# Reading a nanobody interface with a Streptomyces glyoxalase

The target is a glyoxalase from Streptomyces: MTILKTYARLWSDDLDRALPLLEELTGEQPHLRMAFEEVALAAIGDFLVIAGPAEERARYGHGSATVVVDDLDALLTTLAYAGAVITTPATPGPTGRFLYARHADGTEIEYVEWTPELVRRIIRP

The starting nanobody, numbered sequentially along its chain: EVQVVESGGGLVQPGGSLRLSCAASGFSDTDIILFIGWYRQAPGNQHERVAIIFLGGSTLYPDSVKGRFTISRDNAKNTGYLQMNSLKSEDTAVYYCATSILDTGGTMTTYWGQGTQVTVSS

Here is the predicted structure of the unmutated complex.
Amino acid sequence: MTILKTYARLWSDDLDRALPLLEELTGEQPHLRMAFEEVALAAIGDFLVIAGPAEERARYGHGSATVVVDDLDALLTTLAYAGAVITTPATPGPTGRFLYARHADGTEIEYVEWTPELVRRIIRP
Amino acid sequence: EVQVVESGGGLVQPGGSLRLSCAASGFSDTDIILFIGWYRQAPGNQHERVAIIFLGGSTLYPDSVKGRFTISRDNAKNTGYLQMNSLKSEDTAVYYCATSILDTGGTMTTYWGQGTQVTVSS
């Protein structure tokens, strides 16, 4: 099991208001930009901006980071051994399967296994 | 220009079956269909997702149709299908296909068909 990418999560009402500063700070354009079920997302540098009304954003997670892994099932085994609690079970989404886990120290993280096609296109182009 | 075209709607009696098709065209061969989804809207109601299938083949269904509806996709034909069995009067709605396409720049755009009517009536 390998971590492919780690994103710090940022929250906003609107992607277009959040992105200009991040574009300046990173010197990059978003490498992923999408909307799914009333939440818009943009991945830029090592940031993931989650945008939408506060109520909608809160429904889609409370974690501080999104971690892209190459094997979510192997990750589940490691999390279980370490005493983490799965707070959202593995669920399919537009980029792949994701879950939320709360570590023993209270930290909550979204773990996602992107499809091989998305990994090739975005992480290993 | 990207086009999404639904077909297969019609009138059916309770307990009957219909198969809807959703054909997507007009996008680059380097673009990727991330998901195909079926949504429905009856008069006076909000849109309801009734099935979604993702690139890897995973599916989601709400409880209202689980066990009765099956979504599938044929990636070679860029086409999604919704098999609807054991239809009930409550399934009467206009059914819309959504096809979400990721371009080479990383932007996902969702394209909608114009809808196909399904009517379940004795």

Every structure and binding effect described here comes from computational prediction, and none has been measured.

## 1. Phe54→Thr and Gly106→Trp

What happens if Phe54→Thr removes a ring from CDR2 while Gly106→Trp adds one to CDR3? Predicted binding is far weaker, and the starting design remains the parent sequence. In the parent, Phe54 rests against the target's Phe36, Pro92, Gly93 and Pro94, and Gly106 forms a backbone-to-backbone hydrogen bond with target Arg33. The mutant cannot be placed reliably on the target, and this pair alone cannot show which substitution is responsible.

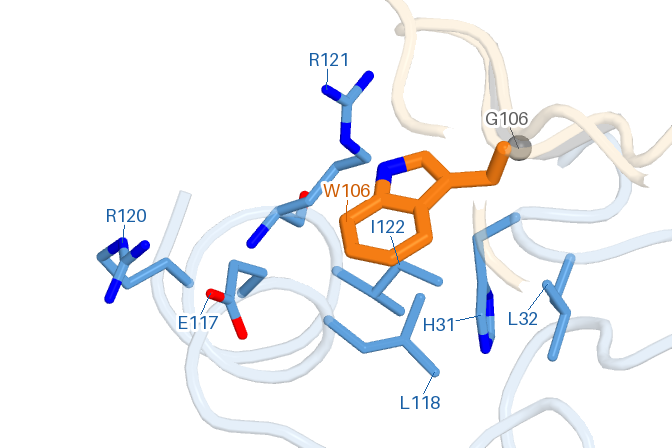
Gly106→Trp is overlaid on the parent's pose near target His31, Leu32, Arg121 and Ile122, with the old side chain gray, the new one orange and target residues blue. These views use one predicted model apiece and draw its polar contacts as dashes; the text goes by what most predictions agree on, which may be fewer bonds.

## 2. Asp103→Tyr and Met108→Phe

How does CDR3 respond to two aromatic residues, Asp103→Tyr and Met108→Phe? The pair is predicted to be severely damaging and is dropped. The parent's Asp103 hydrogen-bonds through its backbone to target Arg121, while Met108 pairs with the backbone of target Arg33 and lies against Met34 and Ala35. No convincing complex emerges for the mutant, perhaps because one or both rings disturb the fit of the loop.

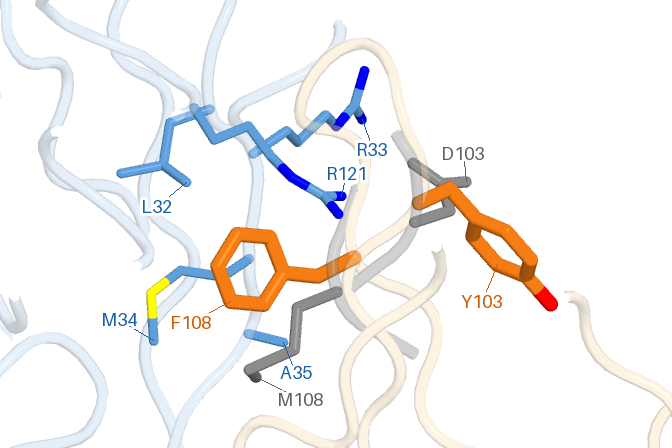
Asp103→Tyr and Met108→Phe appear with target Leu32 through Ala35 and Arg121.

## 3. Met108→Ile

What about exchanging one hydrophobic residue for another, Met108→Ile? This is expected to reduce affinity sharply, so the parent stays. Again there is no dependable binding arrangement. Methionine is flexible, whereas isoleucine branches right beside the backbone, which may hinder pairing with the target strand at Arg33.

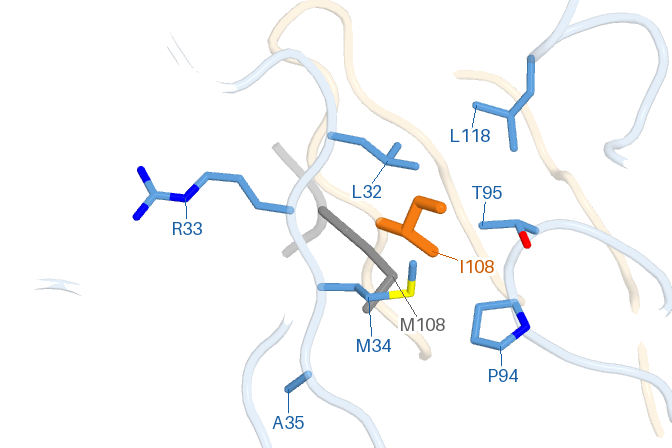
Met108→Ile is shown with target Leu32 through Ala35, Pro94, Thr95 and Leu118.

## 4. Met108→Gln

How does a polar side chain of similar length, Met108→Gln, fare? It is predicted to be advantageous, and this mutant becomes the parent sequence. Gln108 keeps the backbone pairing with target Arg33 and the packing against Met34, and it now hydrogen-bonds to the backbone of Ala35, where methionine only packed. Glutamine probably suits this strand because it combines a slender stem with an amide that can satisfy an exposed backbone group.

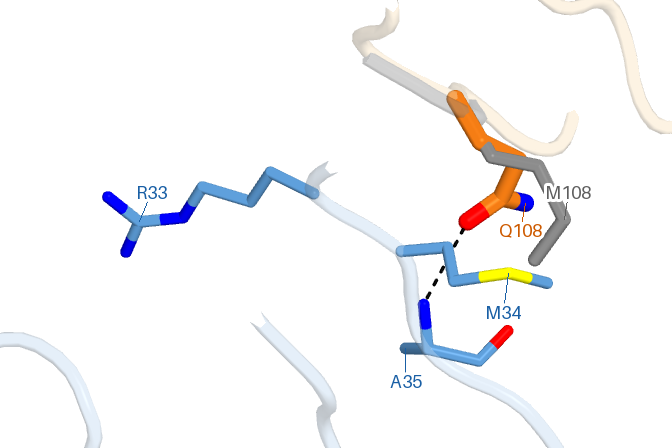
Met108→Gln lies beside target Arg33, Met34 and Ala35.

## 5. Thr30→Gln

Does lengthening a polar side chain in CDR1, Thr30→Gln, matter? The substitution is predicted to be neutral and is not kept. Either residue hydrogen-bonds to target Arg121 through its backbone, which may explain why the side chain counts for little. The binder's Leu55 loses contact with target Glu117 at no evident net cost.

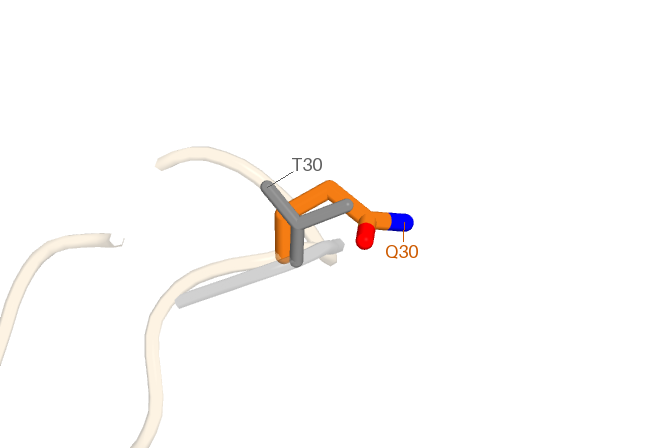
Thr30→Gln is shown with no target residue near enough to draw.

## 6. Ser100→Gly

What follows when Ser100→Gly removes a small side chain from CDR3? Predicted binding is stronger, and Gly100 joins Gln108 in the parent sequence. Neither serine nor glycine makes a consistent contact with the target, so contacts do not explain the gain. Glycine might let the loop adopt its bound shape more easily.

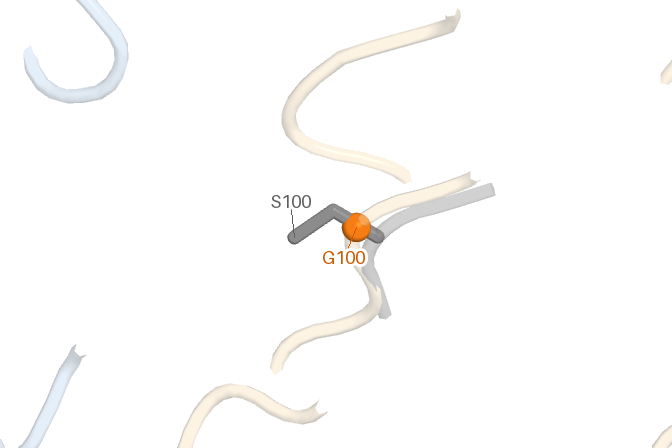
Ser100→Gly appears without target residues, as none lies close by.

## 7. Leu34→Tyr and Phe35→Tyr

What do two tyrosines in CDR1, Leu34→Tyr and Phe35→Tyr, bring? Together they are predicted to be strongly deleterious, and neither is retained. The binder's Leu34 only grazes target Met34 and Pro94. Tyr34 presses against both, as well as target Thr115 and Leu118, and hydrogen-bonds to Thr115 and the backbones of Pro94 and Thr95. Tyr35 preserves the contact with target Phe36, and further contacts appear elsewhere.

These additions do not account for the loss. Strain or a poorly accommodated hydroxyl could contribute, but a busier interface clearly need not be a more favorable one.

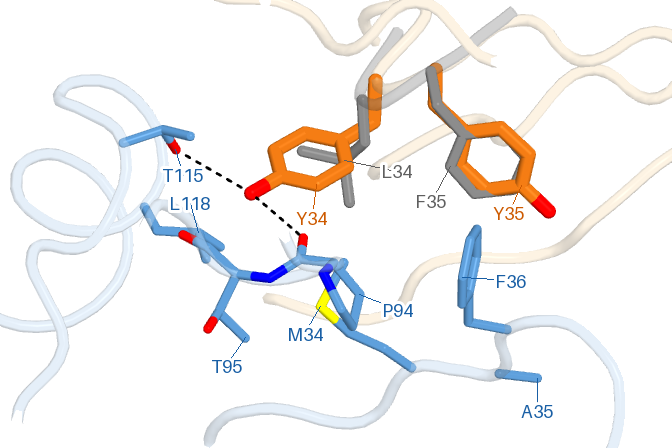
Leu34→Tyr and Phe35→Tyr are drawn with target Met34, Phe36, Pro94, Thr95, Thr115 and Leu118.

## 8. Phe35→Val

What if Phe35→Val shrinks that CDR1 side chain? Affinity is expected to fall steeply, so the parent is unchanged. Phe35 leans on target Phe36, but valine finds no lasting partner. The binder's Ile52 also loses Phe36, Tyr39 loses its hydrogen bond to target Glu37, and Leu102 shifts from target Arg121 to target Leu32. The ring seems to help seat the surrounding interface.

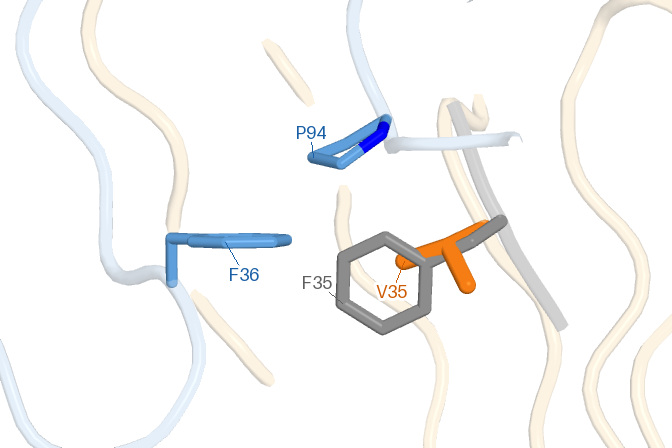
Phe35→Val is shown with target Phe36 and Pro94.

## 9. Phe35→Leu

How does a longer aliphatic residue, Phe35→Leu, compare? It is predicted to be damaging, though less so than valine, and Phe35 stays. Leucine still reaches target Phe36, and the binder's Ile32 gains contact with target Glu117. Hydrophobic reach appears to recover part of phenylalanine's contribution, with a flat ring probably fitting its aromatic partner better.

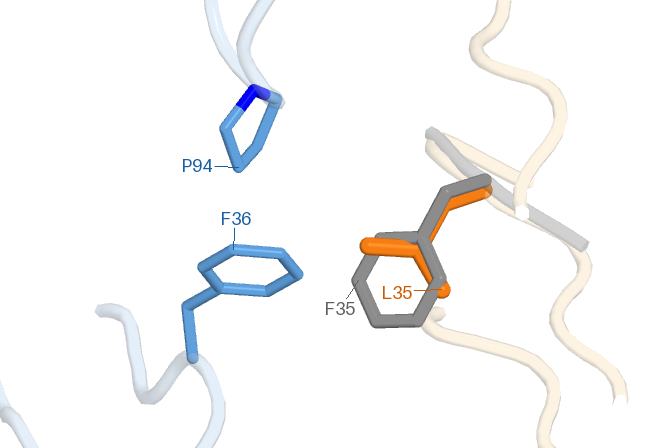
Phe35→Leu is drawn alongside target Phe36 and Pro94.

## 10. Leu60→Val and Thr107→Gln

What is the net effect of Leu60→Val in CDR2 and Thr107→Gln in CDR3? Predicted binding is about the same, and the parent stands. The shorter Val60 gives up most of leucine's contact with target Pro92, while Gln107 settles against target Arg33, which threonine only brushed. The effects may cancel, or both may be small.

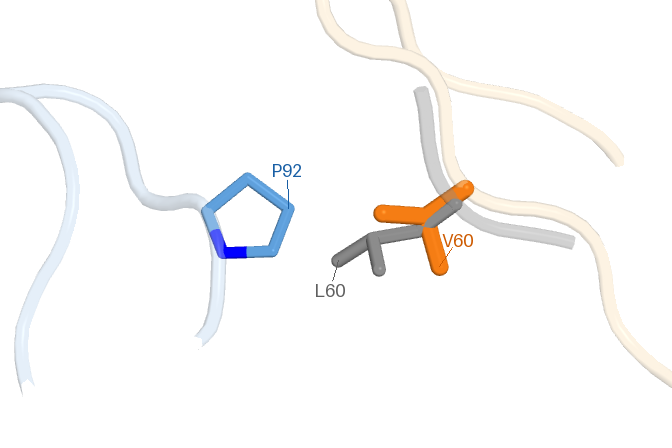
Leu60→Val appears next to target Pro92.

## 11. Phe35→Leu and Gly106→Trp

What happens when Phe35→Leu is combined with Gly106→Trp? The combination is expected to reduce affinity greatly and is discarded. The parent uses these positions to engage target Phe36 and Arg33, but the mutant has no reliable placement. Since Leu35 alone does less harm, tryptophan is the likely source of the extra loss. Its bulk or narrower range of backbone angles may disrupt the pairing with Arg33.

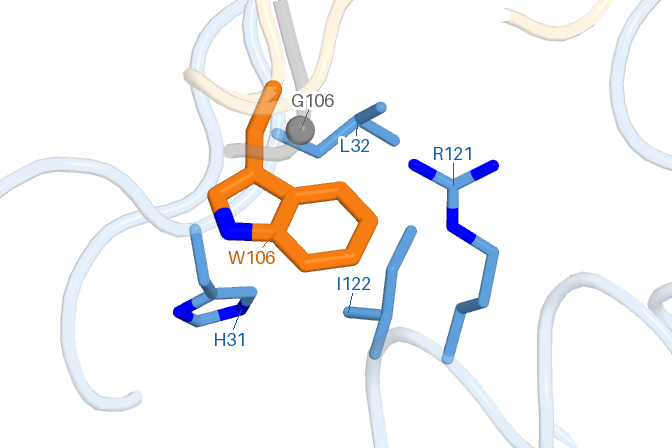
Gly106→Trp is shown among target His31, Leu32, Arg121 and Ile122.

## 12. Gly56→Gln and Leu60→Asp

How does a more polar CDR2, with Gly56→Gln and Leu60→Asp, perform? The pair is predicted to be tolerated, without a gain, and is not carried forward. Gly56 scarcely meets target Thr115, whereas Gln56 lies against it and hydrogen-bonds to target Glu117. Asp60 loses leucine's contact with target Pro92, which again looks dispensable or replaceable.

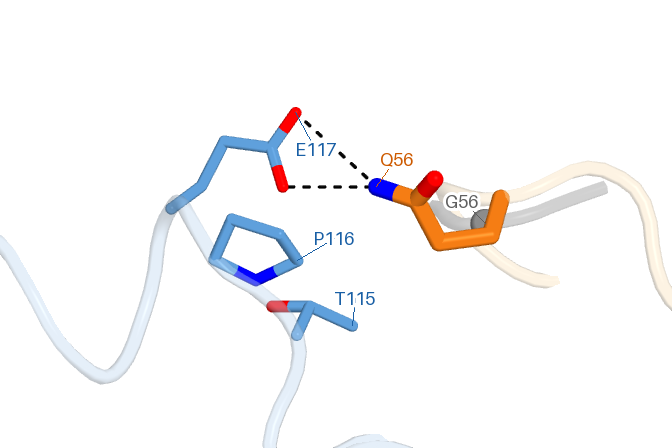
Gly56→Gln is drawn with target Thr115, Pro116 and Glu117.

## 13. Thr30→Asp and Ile32→Leu

What comes of changing charge and branching in CDR1 with Thr30→Asp and Ile32→Leu? The predicted effect is neutral, leaving the parent in place. Asp30 keeps the backbone hydrogen bond to target Arg121 without adding a salt bridge, and the binder's Leu32 rests on that arginine as isoleucine did. Those preserved contacts fit the outcome, although the binder's Leu102 loses its own contact with Arg121.

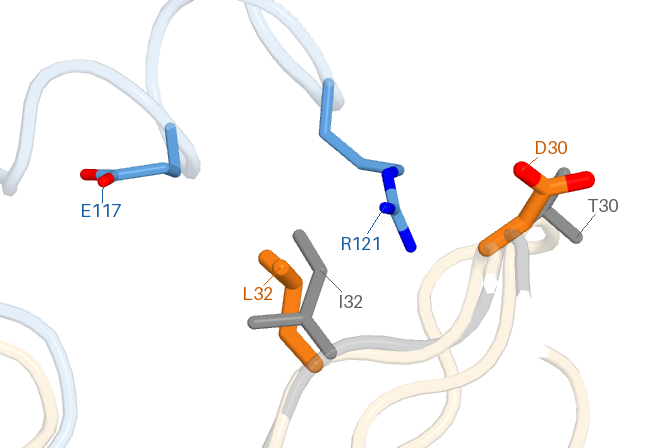
Thr30→Asp and Ile32→Leu appear with target Glu117 and Arg121.

## 14. Phe54→Thr

What does Phe54→Thr do by itself? Predicted binding is much weaker, so Phe54 is retained. Its ring spans target Phe36, Pro92, Gly93 and Pro94, while threonine makes only a glancing contact with Gly93. This largely nonpolar patch appears to need a broad hydrophobic partner, and a new contact between the binder's Ile32 and target Glu117 does not compensate.

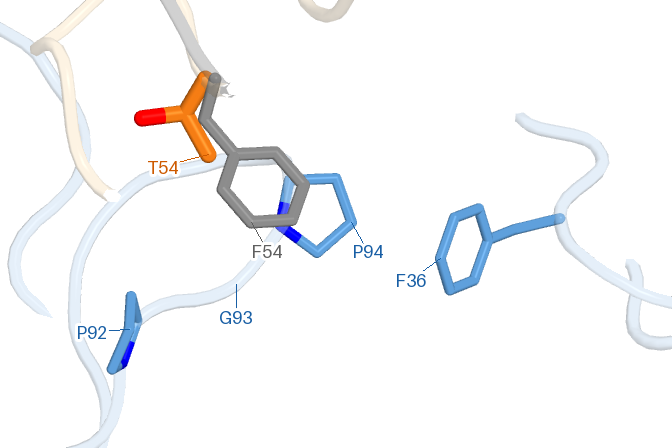
Phe54→Thr is shown with target Phe36, Pro92, Gly93 and Pro94.

## 15. Ile32→Leu and Ser58→Gly

What if Ile32→Leu is paired with Ser58→Gly in CDR2? This is expected to enhance affinity, and both substitutions enter the parent sequence. The binder's Leu32 now contacts target Glu117 as well as Arg121, while Gly58 largely gives up serine's contact with target Pro92 and the binder's Leu102 leaves Arg121. Leucine may fit the helix better here, or glycine may relax CDR2. Neither is tested alone, and Leu32 brings no gain alongside Asp30, so the credit belongs to the pair.

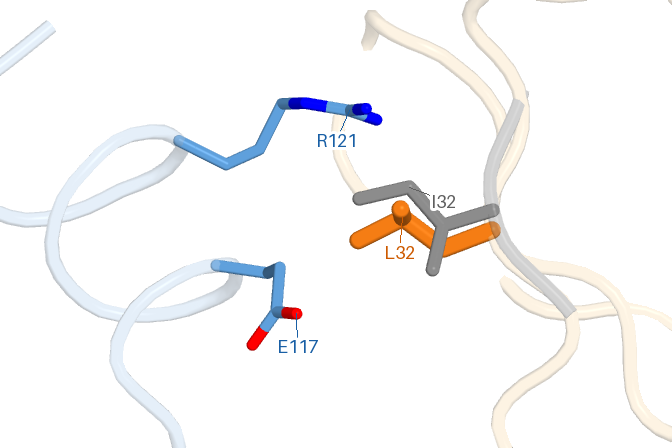
Ile32→Leu sits beside target Glu117 and Arg121.

## The resulting design and the target's preferences

The best design overall carries Ile32→Leu, Ser58→Gly, Ser100→Gly and Met108→Gln: EVQVVESGGGLVQPGGSLRLSCAASGFSDTDLILFIGWYRQAPGNQHERVAIIFLGGGTLYPDSVKGRFTISRDNAKNTGYLQMNSLKSEDTAVYYCATGILDTGGTQTTYWGQGTQVTVSS

Its predicted binding is far stronger than that of the starting nanobody, and its interface is modelled with confidence.

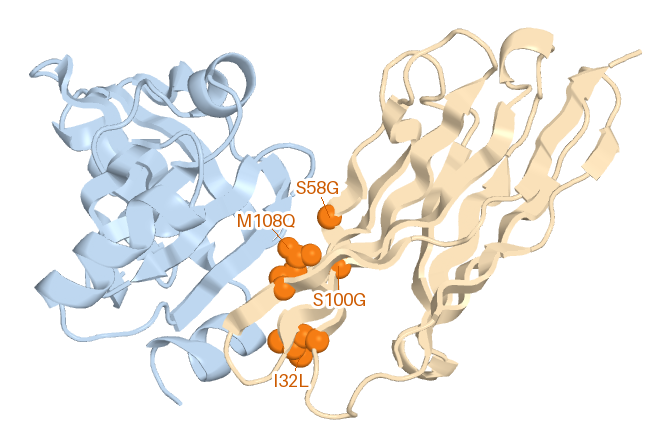
The whole complex shows the target in pale blue and the binder in pale orange, with side chains that differ from the start as orange spheres.

What, then, does this target want from a binder? The predictions favor phenylalanine at binder positions 35 and 54. Both rings meet target Phe36, supported by the binder's Ile52, and Phe54 also covers target Pro92 through Pro94. Along the target strand from Arg33 to Ala35, they favor backbone pairing with CDR3, with glycine at 106 and a slender, hydrogen-bonding glutamine at 108.

Around this core, the favored design sets Leu32 against the target helix at Glu117 and Arg121, paired with glycine at 58, and has another glycine at 100. Framework Tyr39 and Arg49 offer target Glu37 a hydrogen bond and a salt bridge, although neither position is varied. Binder positions 30, 56, 60 and 107 appear permissive in the combinations tried.

The predictions argue against shrinking either phenylalanine, placing tryptophan at 106 or isoleucine at 108, and introducing the aromatic pairs Tyr34 with Tyr35 or Tyr103 with Phe108. They favor preserving the aromatic core and the backbone pairing over simply adding contacts.